The target is a DUF6879 domain-containing protein from Streptomycetaceae. Its binding site combines the N-terminal segment, several helices and strands rich in aromatic and charged side chains, and a loop late in the chain.

Target sequence: MPTVPSFEELLASTEHSAIHLEMRDGYMESDPSFVAWQQGSRDLPEDNDPEMRPWLKWVRKATDRGVVIRRARVFSVPESDYLRFEHHVSDANVRAGEQIKWLPRRHATDIAFPGNDFWVFDNRTVLVLHFDGNGEPAPGEWLEMTEDPTVLKLCTSAFEAVWDRATPHSEYQPT

The starting design, a 71-residue minibinder: VKVEYDSDKKALRATDDDGNERFAVLFNGRLAEVLDDGTEIPIDPDDSEDPEDRELARYLFSMNSLMRESR

Modelled complex:
């Protein structure tokens, strides 16, 4: 079996919390939903379809068990097209049970960030995400899983500092 | 089994100990064999009679979801 458990297994085994910090202004911009959005489409039915986004079902199961799932996004203003698209499609994540907050990068000057985006499960397991310079997953091994206390402390401290300042999804409107 | 991102194919690639490759194509959520010219031949993971093959296919679909939800 692969070294990193499946995403479904990671969430299913989470007992208390999962946190995710996103720090780029764009990711995987070849996504057909994003391309359609840039061309004017706002009815993106595949992004609301649990068969295309099984995460929405997994989130609901986890939050029904009492797991708290928090996602924080740090971004530059004026917002990129990708950030505006991301805000649009995140309504489904919130409906499924995620808590999502948004923080303009200008308000994060005094936060010490890790170098990479990440998930932290149960304040113990860090899943580091490696992107290339264009926001695509890094070729080869794009995931790094660790329980290193130094990495964990940096990641969780940065996340909580962002979370304390950030605006809830329902109250944030991209400009 | 080793799972890597293949940037040329825009897909996760699983390579078993015998060197056999399976792909999960990014954004369409399908397990597919990706030919040298980029043609995608969809594979239904639930059609395999081999339990290990079904387990690998489900892993790949789960990791595609990770890529889509970590953006």

The binder engages mainly through its C-terminal helix and tail, while its first strand lies against the target loop around Gly140. All structures and binding effects here are computed rather than measured. Each step alters the working design, the best so far, and only improvements carry forward.

## Step 1: Y5E

In this model, Y5E appears to leave the binder far worse at binding the target. Tyr5, in the binder's first strand, rests against target Pro137 and Trp142 and shares a backbone hydrogen bond with Gly140. Glutamate keeps none of these contacts, and the binder docks differently. A charged side chain is probably a poor substitute for a ring on this nonpolar surface.

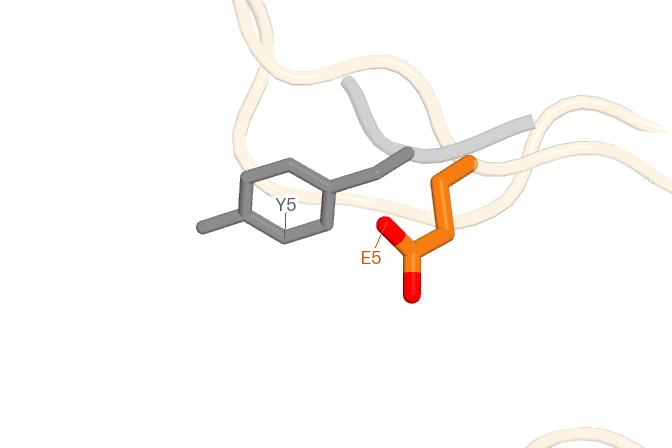
Y5E, with the old binder laid onto the new pose, the old side chain gray and the new orange; target residues, blue in other close-ups, are too distant to draw. Each close-up shows one of several predicted models, with close polar atoms joined by dashes; only those that persist from model to model count as bonds in the text.

## Step 2: L26M

Grafting L26M onto the working design leaves its predicted grip about unchanged. Leu26, in the binder's third strand, only grazes target Met28, and methionine finds no lasting partner. This conservative exchange at the margin is not kept.

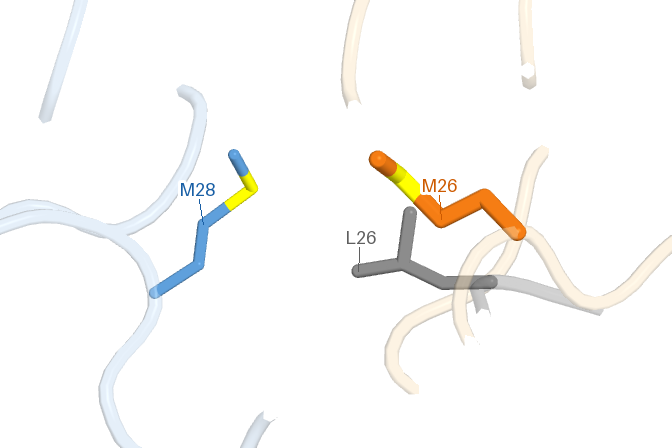
L26M beside target Met28.

## Step 3: Y59V

The modelled complex bearing Y59V is likely looser than with the working design. From the binder's helix, Tyr59 lies against target Pro2, Pro5 and Ser6 and hydrogen-bonds to the Val4 backbone. Valine loses all of this, plausibly because it is short and has no polar group.

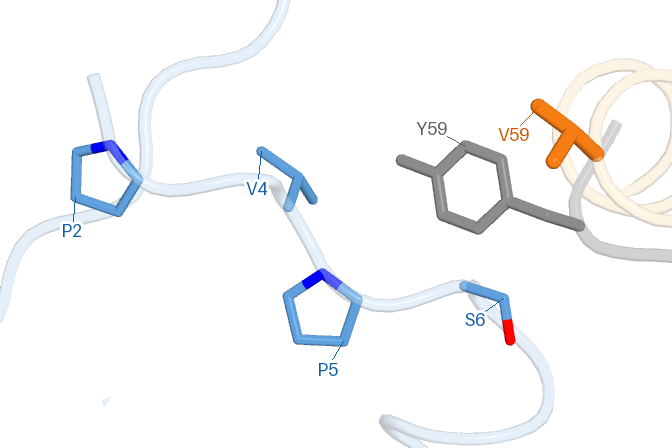
Y59V with target Pro2, Val4, Pro5 and Ser6.

## Step 4: Y59F

For Y59F, predicted binding is lower. Phenylalanine retains the ring but only brushes target Val4 and Ser6. Since just the hydroxyl is removed, we can infer that its hydrogen bond helps seat the ring against the target's N-terminal segment.

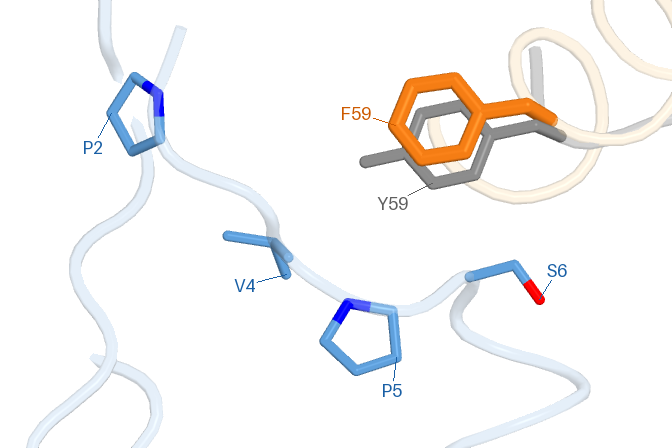
Y59F with target Pro2, Val4, Pro5 and Ser6.

## Step 5: L12K

L12K seems to diminish computed affinity. Leu12, in the binder's second strand, touches target Trp142. Lysine gives up that contact and the binder shifts, suggesting that a charge fits this hydrophobic spot poorly.

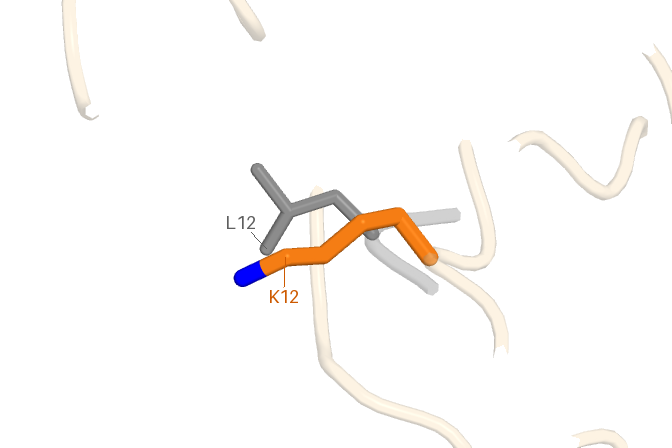
L12K, with the old binder overlaid on the new pose and no target residue near enough to draw.

## Step 6: M63F

In this model, M63F appears to make binding far worse. Met63, in the binder's helix, fits against target Ser6 and Phe7. With phenylalanine, the binder cannot be placed reliably. Perhaps a rigid ring cannot occupy the space that flexible methionine does.

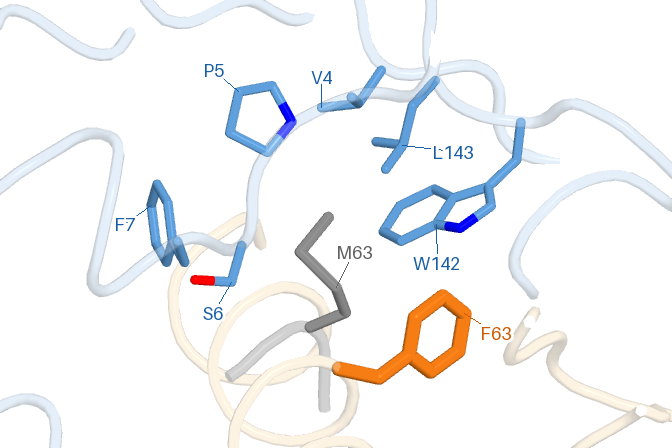
M63F among target residues including Ser6, Phe7, Trp142 and Leu143.

## Step 7: I43V

Adding I43V to the working design improves its predicted grip. Neither residue at this binder loop position makes sustained contact with the target. Elsewhere, binder Asn28 and Arg68 gain hydrogen bonds to target Glu46 and binder Tyr59 reaches target Met1, while binder Phe27 leaves target Met28, Asp31 and Pro32. The benefit is presumably indirect. I43V joins the working design.

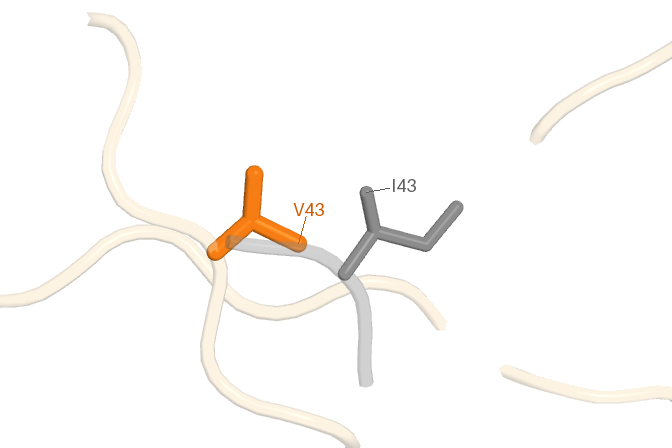
I43V, with no target residue close enough to show.

## Step 8: F61H

With F61H, the modelled complex is likely looser. Both rings touch target Pro54 from the binder's helix, but histidine is smaller and more polar, which may suit proline less well. Binder Arg68 gains a salt bridge to target Asp31, yet the hydrogen bonds to target Glu46 and Gly140 disappear.

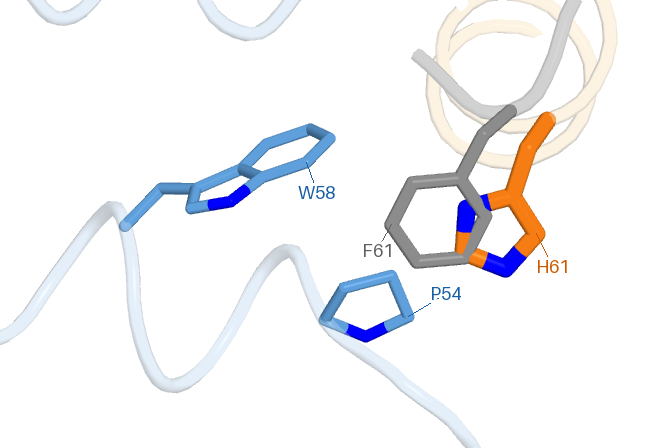
F61H beside target Pro54 and Trp58.

## Step 9: E40K

For E40K, predicted binding is higher. This position in the binder's fifth strand has no stable target partner before or after. The only gain is between binder Ser70 and target Leu129, so the contacts do not really explain why reversing the charge helps. E40K is carried forward with I43V.

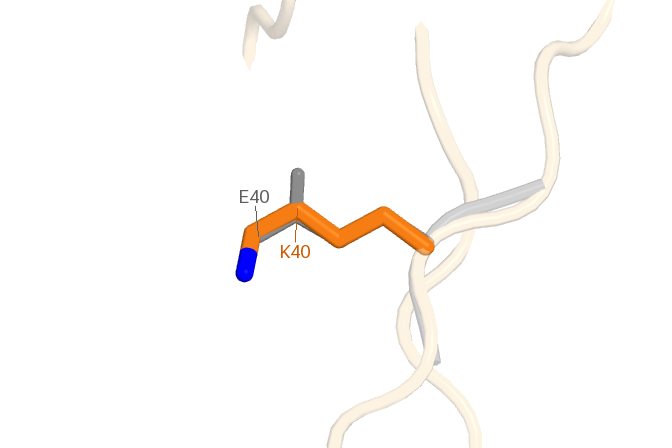
E40K, with no target residue within drawing range.

## Step 10: L66N and R71W

Together, L66N and R71W seem to diminish computed affinity greatly. Leu66, in the binder's helix, nestles among target Phe7, Leu127, Trp142 and Leu143, whereas asparagine touches only Phe7 and Trp55. The binder's terminal Arg71 forms salt bridges with target Asp31 and Asp47. Tryptophan stays against target Tyr27 but trades those bridges for contact with Phe131 and Pro137. Lost hydrophobic burial, lost charge pairing or both could be responsible.

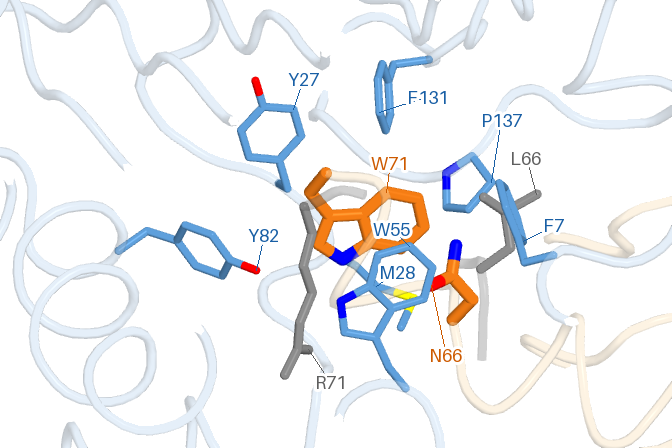
L66N and R71W with target residues including Phe7, Tyr27, Trp55, Phe131 and Pro137.

## Step 11: E4D and Y5T

In this model, E4D with Y5T appears to leave binding far worse. In the working design's first strand, Glu4 touches target Gly140, while Tyr5 meets target Pro137 and Gly140 and now hydrogen-bonds to Glu136. With both side chains shortened, no dependable docking emerges, and their effects cannot be separated.

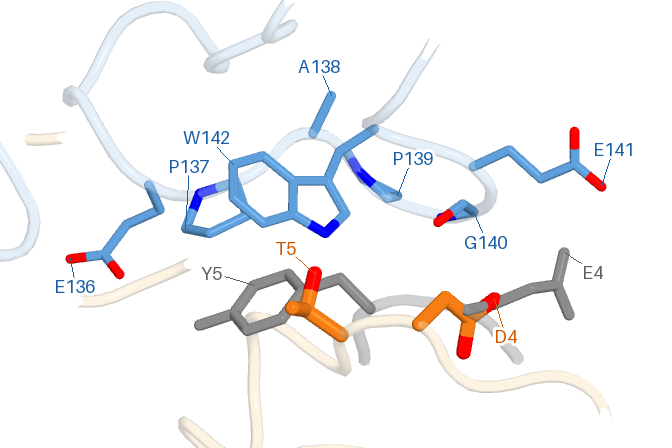
E4D and Y5T beside the target stretch from Glu136 to Trp142.

## Step 12: Y5L

Grafting Y5L onto the working design greatly loosens its predicted grip. The binder's placement again becomes uncertain. Leucine is hydrophobic but offers neither a flat ring for target Pro137 nor a hydroxyl for target Glu136, so hydrophobicity alone seems insufficient here.

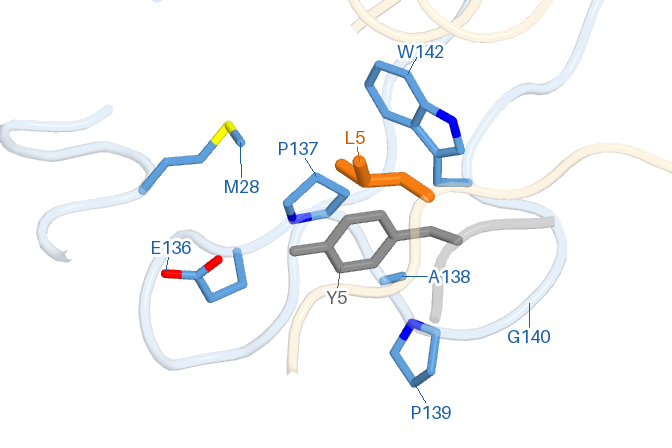
Y5L laid onto the earlier design's pose, with target residues including Glu136, Pro137, Gly140 and Trp142.

## Step 13: Y59L

The modelled complex bearing Y59L is likely much looser. Leucine loses tyrosine's contacts with target Met1, Pro2 and Ser6 and its hydrogen bond to Val4. Binder Val3 and Glu55 also let go of this segment. Taken with valine and phenylalanine, the result suggests that the position needs tyrosine's reach and hydroxyl together.

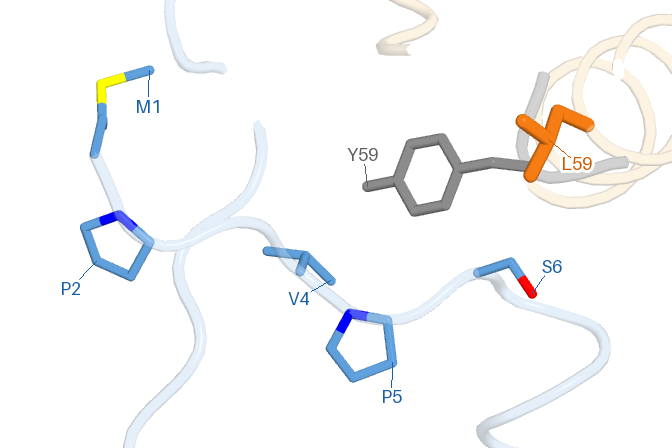
Y59L with target Met1, Pro2, Val4, Pro5 and Ser6.

## Step 14: S70I

For S70I, predicted binding is much lower. Ser70, in the binder's tail, hydrogen-bonds to target Trp119 and touches Leu129. Isoleucine reaches target Leu129, Phe131 and Trp142 but cannot make that bond. Binder Tyr5 also loses its backbone bond to target Gly140, and binder Leu66 leaves target Leu127. The added bulk may displace its neighbours, so more nonpolar contact need not mean a better fit.

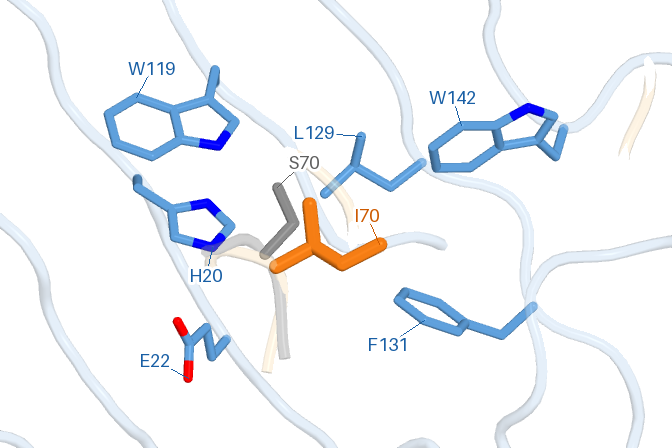
S70I among target residues including Trp119, Leu129, Phe131 and Trp142.

## Step 15: S65E

S65E seems to leave computed affinity essentially intact. Ser65, in the binder's helix, touches target Trp58. Glutamate also reaches target Pro54 and Trp55 and hydrogen-bonds to the Trp55 backbone. The cost of partly burying a charge may cancel these gains, and the substitution is not kept.

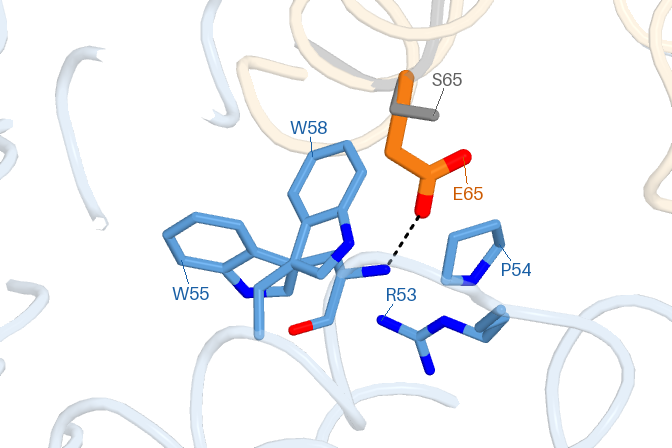
S65E with target Arg53, Pro54, Trp55 and Trp58.

## Step 16: S65V and M67I

In this model, S65V with M67I appears to leave the binder better at binding the target. Both sit in the binder's helix. Val65 keeps target Trp58 and adds Phe7 and Pro54, while Ile67 keeps target Met28 and Trp142 but gives up Pro137. A small nonpolar residue plausibly suits the rings around binder position 65, but neither substitution is tested alone, so neither earns sole credit. Both are kept.

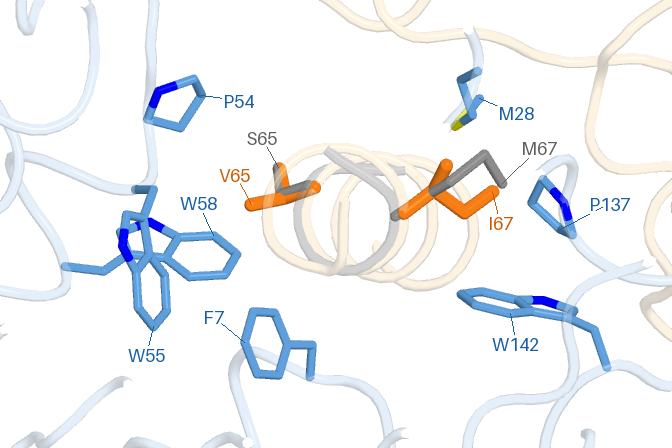
S65V and M67I with target residues including Phe7, Met28, Pro54, Trp58 and Trp142.

## The final design

The best design combines E40K, I43V, S65V and M67I, and is predicted to bind far better than the starting design.

Final sequence: VKVEYDSDKKALRATDDDGNERFAVLFNGRLAEVLDDGTKIPVDPDDSEDPEDRELARYLFSMNVLIRESR

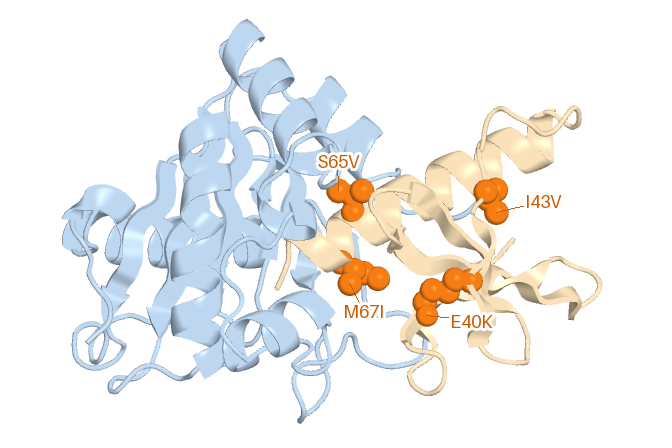
The whole final complex, with the target pale blue, the binder pale orange and the side chains changed from the start as orange spheres.

The predictions favor tyrosine at binder positions 5 and 59, where ring contact and hydrogen bonding hold the target's Pro137 loop and N-terminal segment, respectively. They also favor a nonpolar helical surface of binder Phe61, Met63, Val65, Leu66 and Ile67 against target Phe7, Pro54, Trp58, Trp142 and their neighbours.

The binder's end stays polar. Its small Ser70 bonds to target Trp119, its Arg68 and Arg71 pair with target aspartates, and its Glu69 pairs with target Arg53 and Arg71, although these charges are not tested singly. Away from the interface, binder Lys40 and Val43 are favored for unclear reasons.

In the binder, the predictions argue against replacing either tyrosine, placing a ring at position 63 or nonpolar bulk at 70, and introducing lysine at 12 or histidine at 61. They also disfavor giving up the binder's Leu66 and Arg71 together.